# Editing an antibody Fv against a Pseudomonas DUF2218 protein

The target was a DUF2218 domain-containing protein from Pseudomonas.

Target sequence: MQPSRYDAARSRIQAALAPLECHFTNRDSRGTFAFKAIDPQGVIHFESGRIRTAIYCNPTSLHHLLVAARKKLLAQNIELESWDERLTLEMIGQWEKAAKRTRR

Starting Fv, numbered sequentially along each chain: VH: EVQLVQSGAEVKKPGESLKISCKGSGYTFTDFLIGWVRQMPGKGLEWMGIIFPDDSDTRYSPSFQGQVTISADKSITTAYLQWSSLKASDTAMYYCARFESPGGFDYWGQGTLVTVSS VL: DIVMTQTPLSSPVTLGQPASISCRSSQSLEDSDGYTYLSWLQQRPGQPPRLLIYDATYRFSGVPDRFSGSGAGTDFTLKISRVEAEDVGVYYCMQSLQAPLTFGGGTKVEIK

Predicted complex (target, then binder):
């Protein structure tokens, strides 16, 4: 089963903010969701606000959101795992081909 | 330019089925939602429901739940509104519109007039 | 459900004069994200609706600057500074804060 861009976005968010655990809201009737990043003691360290389809369905826009989230957390001295979102040309190309196929 | 082009007007009898279409172009279809809005003759606008074309997740107004089916085929950038058994009270203009929070319904189709009479 | 109440129902206006349309919501349309989920639509005779104003005050692309939106919370106003013949039609406010998405009853602007 191929993941939706909604499913893929949540997986990328979780990977980018490890070891914090991300808790996601359900997607609402406006197509938006939010998340909180929580440490093992249950302390919330980051809240995203509402994330729109134009942001999370676009790999570059989502990447910039995650870079900004990591910068904010690191400025608060929150320890994060190394994150190397070197999206392979193949992975980016697959998302771009899927998006272009749905356009056509 | 963003366009939503709807299928043509329909004249139907009660009990017949109908599926009308809304084809999007000029944007990435799966980045946005598509809503359906009814306008009965001489009346205002009513939200019927909305679909997330990328995964076909669909939400209905309580007033329309079980009365219509909203669907999409993202491979041809098209959304659909469907009745299994039309009633005379379904006579109305039906619009599709592109949706994104916070902007709302930013681009609208030209409308599809559905007339249901004996 | 959020109830949207528009006044007046009909607004006859002399060409070149201003028009003002009021919309009131049954609860605040402001969200913690800093947006106000209120939009204004114009429907000319025989045409589909078109977006004029979103986020209560921002003009959508291609909308003439004679249209302006104002208000906050539960009280909103659409103003047309100098009504032109092409402005004839029905104007709707709409909330998109929560489902079900709801519209005001409409205000018909016409030339007297």
């Amino acid at each position: 089963m191929q993941p939706s861009r909604y499913d893929a976005a949540r997986s990328r968010i979780q990977a980018a903010l490890a070891p914090l655990e991300c808790h996601f809201t359900n997607r609402d009737s406006r197509g938006t969701f939010a998340f909180k990043a929580i440490d093992p003691q249950g302390v919330i360290h980051f809240e995203s606000g509402r994330i729109r389809t134009a942001i999370y369905c676009n790999p570059t826009s989502l990447h910039h959101l995650l870079v900004a989230a990591r910068k904010k957390l690191l400025a608060q001295n929150i320890e994060l795992e190394s994150w190397d979102e070197r999206l392979t040309l193949e992975m980016i190309g697959q998302w771009e081909k899927a998006a272009k196929r749905t356009r056509r | 330019e963003v366009q939503l082009v709807q299928s043509g007007a329909e004249v139907k009898k009660p009990g017949e089925s109908l599926k009308i279409s809304c084809k999007g172009s000029g944007y990435t279809f799966t980045d946005f939602l598509i809503g359906w809005v009814r306008q009965m003759p001489g009346k205002g606008l009513e939200w019927m429901g909305i679909i997330f074309p990328d995964d076909s997740d669909t939400r209905y107004s309580p007033s329309f739940q079980g009365q219509v089916t909203i669907s999409a085929d993202k491979s041809i950038t098209t959304a659909y509104l469907q009745w299994s058994s039309l009633k005379a009270s379904d006579t109305a203009m039906y619009y599709c519109a592109r949706f994104e929070s916070p902007g709302g319904f930013d681009y609208w189709g030209q409308g599809t007039l559905v007339t249901v009479s004996s | 459900d959020i109830v949207m109440t528009q006044t007046p129902l009909s607004s006859p206006v002399t060409l070149g004069q201003p028009a003002s349309i009021s919309c009131r919501s049954s609860q605040s349309l402001e969200d913690s994200d800093g947006y106000t989920y209120l939009s204004w639509l114009q429907q000319r005779p025989g045409q589909p609706p078109r977006l004029l104003i979103y986020d209560a005050t921002y003009r959508f692309s291609g909308v003439p600057d004679r249209f302006s939106g104002s208000g906050a919370g539960t009280d909103f106003t659409l103003k047309i500074s100098r009504v032109e013949a092409e402005d004839v039609g029905v104007y709707y406010c709409m909330q998109s804060l929560q489902a079900p998405l709801t519209f005001g009853g409409g205000t018909k602007v016409e030339i007297k």

All structures and outcomes here were computed rather than measured, and real binding may differ.

1. Following the edit of VH leucine 33 to phenylalanine, predicted binding was reduced. In the starting design, this CDR-H1 leucine rested against target Gly31. The variant could not be placed reliably on the target, so a poor fit of the larger ring was only a possible explanation. The starting design remained the incumbent.

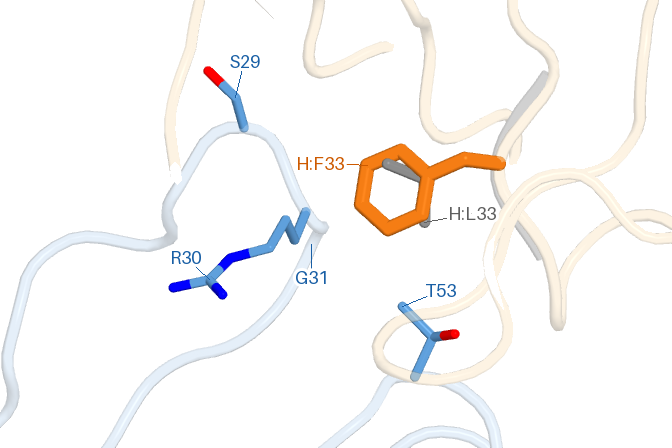
VH leucine 33 (gray) to phenylalanine (orange), overlaid on the earlier pose, with target Ser29, Arg30, Gly31 and Thr53 in blue. The close-ups each come from a single predicted structure, whose polar contacts are dashed; only those that persist from model to model count as bonds in the text.

2. For VH serine 101 to aspartate, the prediction was greatly enhanced binding. The CDR-H3 serine had made a backbone hydrogen bond to target Arg52, whereas the aspartate lay against target Arg30 and Arg52 and formed a salt bridge with Arg30. A negative charge probably suited this positive patch. The pose also shifted: framework VH Trp47 met target Ser29, while VH Thr30, Leu33 and Phe52 lost their respective contacts with target Arg5, Gly31 and Arg27. This design became the incumbent.

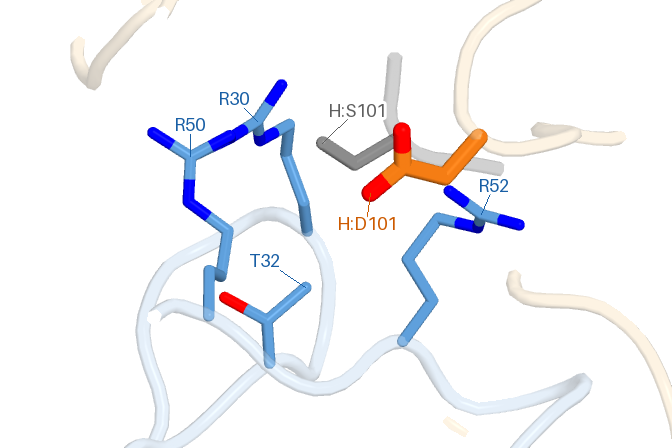
VH serine 101 to aspartate, with target Arg30, Thr32, Arg50 and Arg52.

3. A design combining VH aspartate 31 to glutamine with VH phenylalanine 99 to glutamate was compared with the incumbent, and its predicted binding was far worse. VH Asp31 had formed a salt bridge with target Arg5, and VH Phe99 had pressed against target Arg30. No dependable pose emerged. Losing either the charge pair or the aromatic surface could have been responsible.

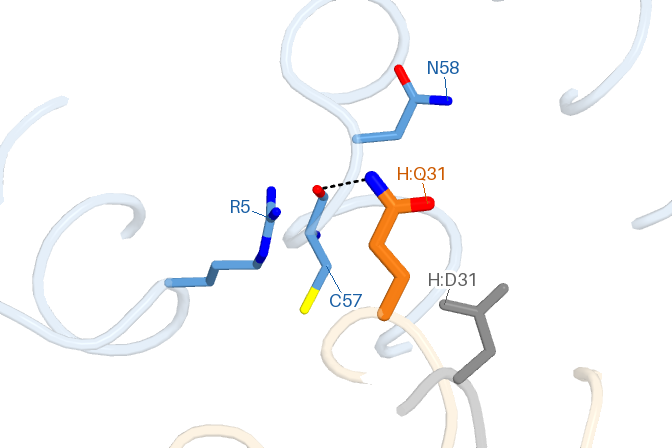
VH aspartate 31 to glutamine, with target Arg5, Cys57 and Asn58.

4. Editing VH aspartate 54 to glutamine and VL leucine 97 to tyrosine rendered the Fv a much weaker predicted binder. VH Asp54, in CDR-H2, had paired with target Arg5, while VL Leu97, in CDR-L3, had only grazed target Arg30. Removing the charge was a plausible cause, but the new pose was uncertain and the tyrosine could also have contributed.

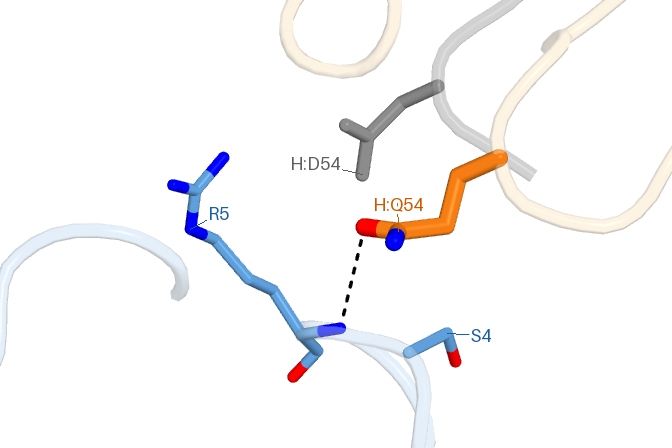
VH aspartate 54 to glutamine, with target Ser4 and Arg5.

5. Put simply, VH phenylalanine 99 to valine was expected to make the Fv stick far less tightly. The model could not settle on a complex. The CDR-H3 ring had offered target Arg30 a broad face, and aromatic rings often pair well with arginine, so a small hydrophobic side chain was probably no substitute.

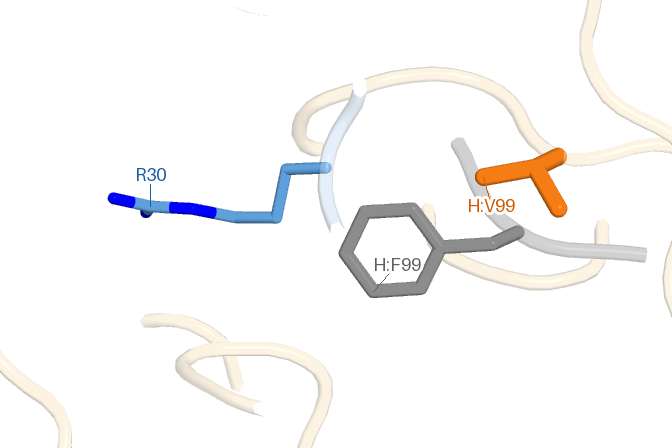
VH phenylalanine 99 to valine, with target Arg30.

6. Computationally, the design carrying VH leucine 33 to histidine and VL serine 96 to glycine bound comparably to the incumbent. The histidine lay against target Arg30, as the leucine had. The CDR-L3 glycine only brushed that arginine, without the serine's backbone hydrogen bond, and VH Trp47 lost contact with target Ser29. The pair seemed tolerated, although opposing effects could have cancelled. Neither edit was kept.

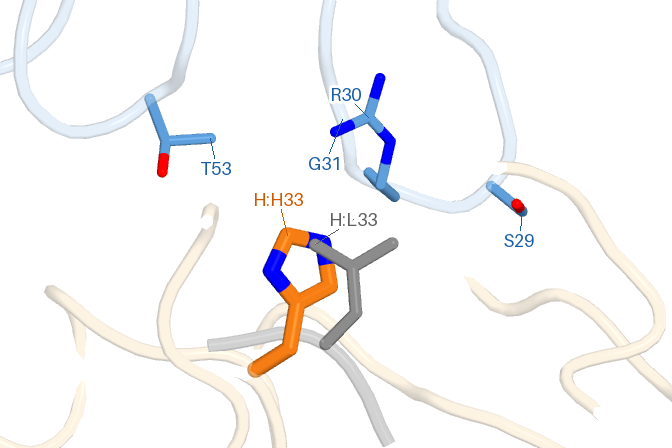
VH leucine 33 to histidine, with target Ser29, Arg30, Gly31 and Thr53.

7. After the edit of VL serine 96 to tyrosine, modelled binding was reduced. The backbone hydrogen bond to target Arg30 gave way to a glancing contact, although VH Asp101 gained a salt bridge with target Arg52. The large ring may have been hard to accommodate while offering the target little.

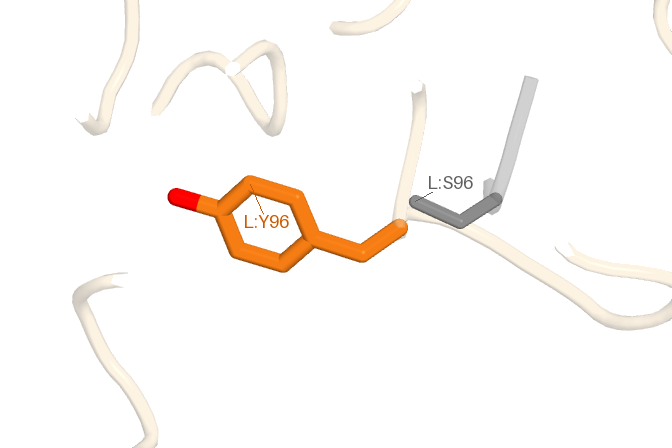
VL serine 96 to tyrosine, with no target residue near enough to draw.

8. Next came VL aspartate 31 to glutamate with VL tyrosine 37 to histidine, and the prediction was enhanced binding. Both sat in CDR-L1. The glutamate preserved salt bridges with target Arg30 and Arg50, while the histidine kept the hydrogen bond to target Arg30 without the tyrosine's packing. VH Asp101 also gained a salt bridge with target Arg52. The polar groups may have fitted better around the arginines, but neither edit could be credited alone. Both were carried into the new incumbent.

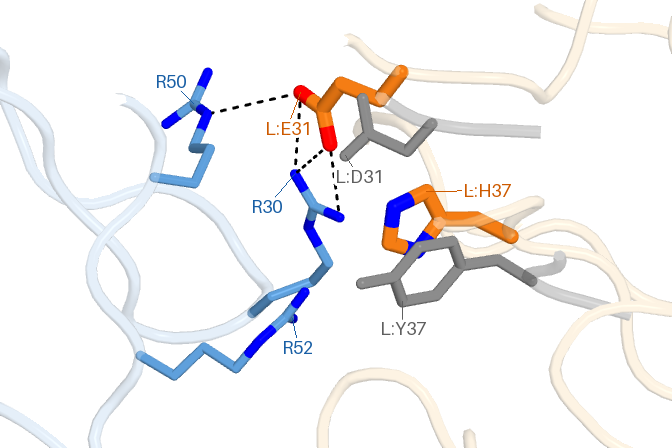
VL aspartate 31 to glutamate and VL tyrosine 37 to histidine, with target Arg30, Arg50 and Arg52.

9. The design with VH aspartate 101 to leucine and VL glutamate 31 to tryptophan was set against the incumbent, and its computed binding was far worse. VH Asp101 had formed salt bridges with target Arg30 and Arg52, and VL Glu31 with target Arg30 and Arg50. No reliable pose was found, but the hydrophobic replacements presumably deprived this cluster of needed countercharge.

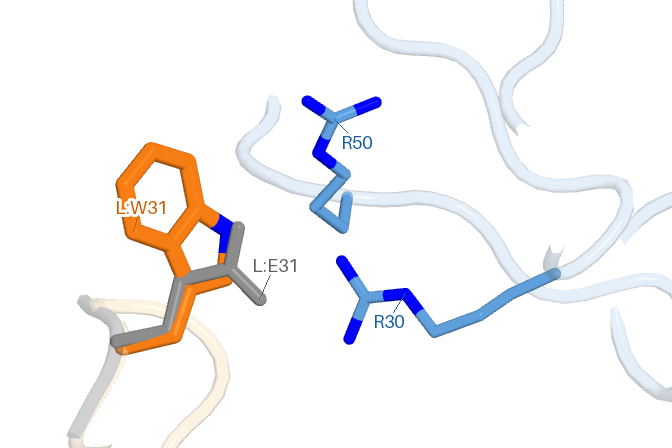
VL glutamate 31 to tryptophan, overlaid on the earlier pose, with target Arg30 and Arg50.

10. Editing VL serine 96 to tyrosine, now in the newer incumbent, rendered the Fv a weaker predicted binder. Serine and tyrosine alike only skimmed target Arg30, so a lost hydrogen bond could not be blamed here. Target Arg52 even gained a backbone hydrogen bond with VH Asp101 and contact with VH Pro102. The contacts did not explain the decline.

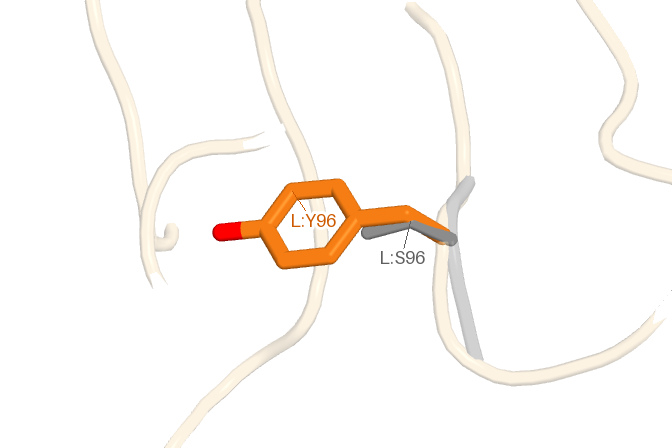
VL serine 96 to tyrosine, with the earlier binder overlaid on the new pose and no target residue near enough to draw.

11. In plain terms, VL leucine 101 to phenylalanine was predicted to make the Fv stick more tightly. The CDR-L3 leucine had made no consistent contact, whereas the phenylalanine reached target Ser29 and Arg30. VH Asp101 also settled against target Thr32. The ring probably filled unused space beside this target loop, and the design became the incumbent.

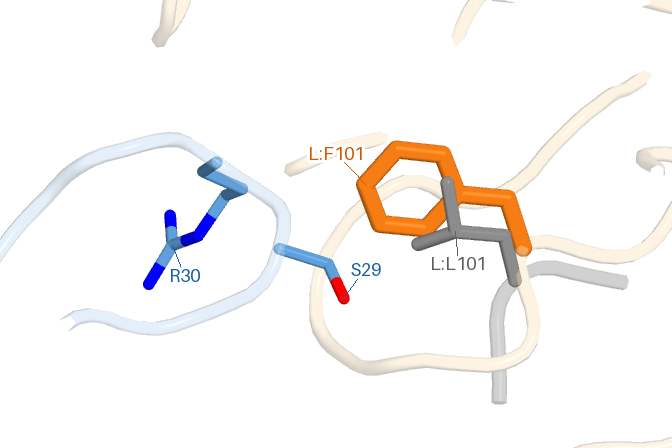
VL leucine 101 to phenylalanine, with target Ser29 and Arg30.

12. In the model, the design carrying VH leucine 33 to phenylalanine and VH aspartate 101 to arginine bound very unfavorably compared with the incumbent. VH Leu33 had leaned on target Arg30, while VH Asp101 had touched target Thr32 and paired with target Arg30 and Arg52. The variant had no trustworthy pose. Charge repulsion was a likely factor, though the phenylalanine had already been unfavorable alone.

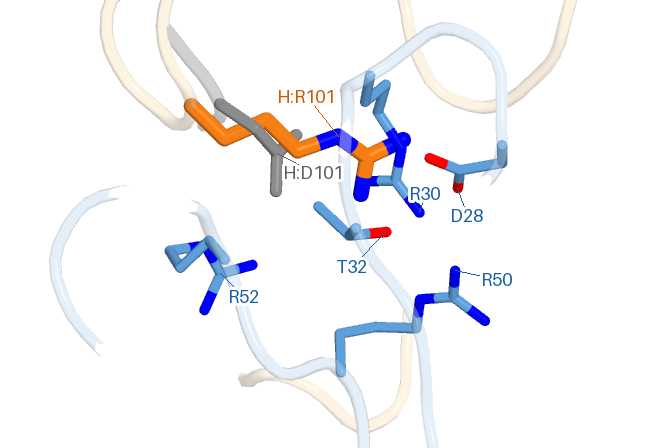
VH aspartate 101 to arginine, overlaid on the earlier pose, with target Asp28, Arg30, Thr32, Arg50 and Arg52.

13. Following the edit of VL glutamate 31 to aspartate, predicted binding was essentially unaltered. The shorter acid kept the salt bridge with target Arg30 and added another with target Arg52. VL Asp33 gained a hydrogen bond to the backbone of target Arg50, and VL His37 traded its hydrogen bond to target Arg30 for packing. Either acid evidently served, hinting that the histidine mattered more in design 8, although the background had since changed. The incumbent stayed.

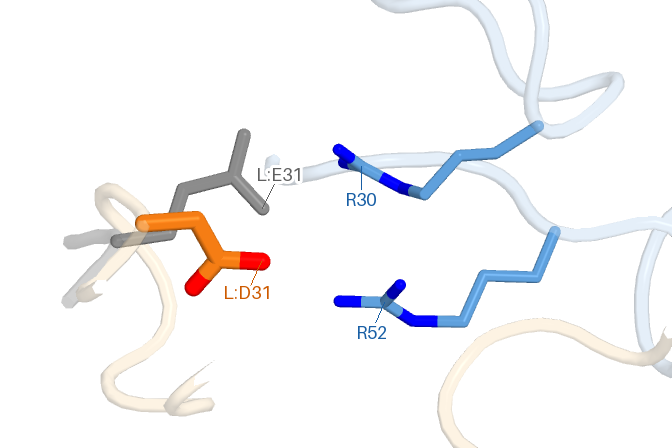
VL glutamate 31 to aspartate, with target Arg30 and Arg52 and the earlier binder overlaid on the new pose.

14. For VL serine 96 to arginine with VL phenylalanine 101 to asparagine, the prediction was greatly reduced binding. The arginine, like the serine, scarcely met target Arg30. The asparagine only grazed target Ser29, giving up the ring's packing, and VH Asp101 no longer nestled against target Arg30 and Thr32. Lost packing and added positive charge could both have contributed.

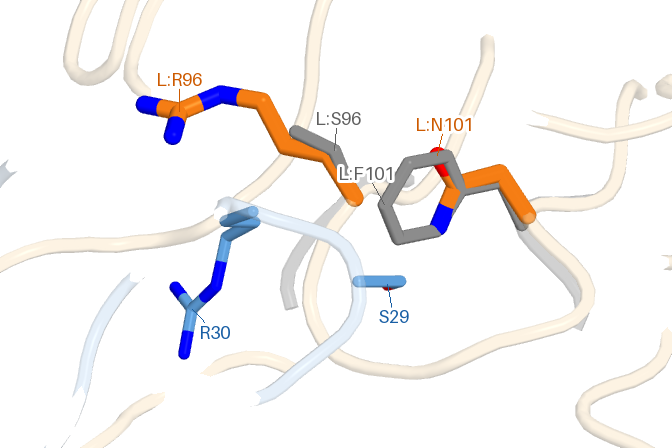
VL phenylalanine 101 to asparagine and VL serine 96 to arginine, with target Ser29 and Arg30.

15. The design with VL aspartate 33 to tryptophan was weighed against the incumbent, and its modelled binding was worse. This CDR-L1 position exchanged a salt bridge with target Arg52 for contact with target Ser48 and Gly49. At target Arg30, VL His37 switched from hydrogen bonding to packing, and VL Ser96 regained its backbone hydrogen bond. The added surface apparently did not repay the lost charge pair.

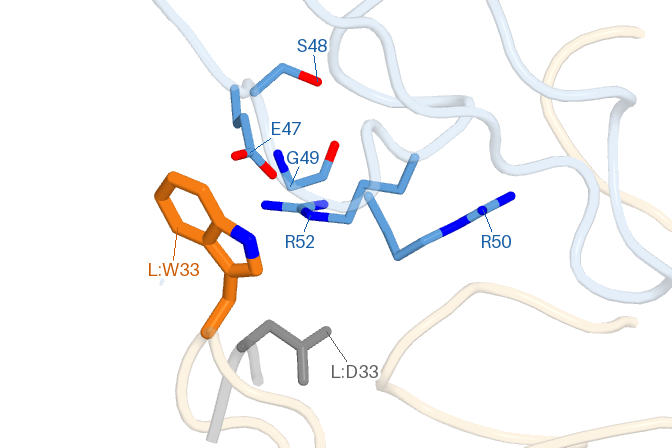
VL aspartate 33 to tryptophan, with target Glu47, Ser48, Gly49, Arg50 and Arg52.

16. Editing VL tyrosine 35 to tryptophan left the Fv neither a clearly stronger nor a clearly weaker predicted binder. The CDR-L1 tyrosine had rested against target Arg52, which the tryptophan touched only lightly. Close packing there seemed to matter little, and the edit was not kept.

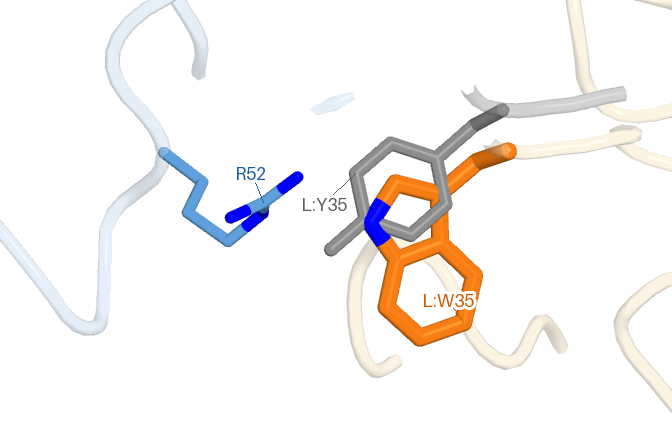
VL tyrosine 35 to tryptophan, with target Arg52.

Design 11 was the best overall, with a confidently modelled interface and far better predicted binding than the start. It carried VH serine 101 to aspartate, VL aspartate 31 to glutamate, VL tyrosine 37 to histidine and VL leucine 101 to phenylalanine.

Final sequence: VH: EVQLVQSGAEVKKPGESLKISCKGSGYTFTDFLIGWVRQMPGKGLEWMGIIFPDDSDTRYSPSFQGQVTISADKSITTAYLQWSSLKASDTAMYYCARFEDPGGFDYWGQGTLVTVSS VL: DIVMTQTPLSSPVTLGQPASISCRSSQSLEESDGYTHLSWLQQRPGQPPRLLIYDATYRFSGVPDRFSGSGAGTDFTLKISRVEAEDVGVYYCMQSLQAPFTFGGGTKVEIK

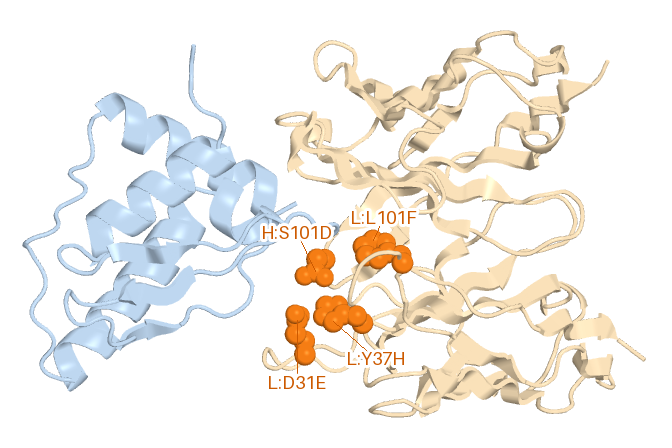
The final complex, with the target pale blue, the Fv pale orange and side chains that differ from the start as orange spheres.

Against this target, the predictions favored acids facing arginines. Target Arg30 and Arg52 were best met by aspartate at VH 101, either acid at VL 31 and aspartate at VL 33. VH Asp31 and Asp54 paired with target Arg5, though neither was edited alone, and the untested VH Asp55 and Asp57 paired with target Arg27. Around target Ser29 and Arg30, the predictions favored phenylalanine at VH 99 and VL 101, accompanied by a hydrogen-bonding histidine at VL 37. They disfavored designs that neutralized or reversed the acids, replaced those phenylalanines with smaller or polar side chains, put phenylalanine at VH 33, or added bulk at VL 96.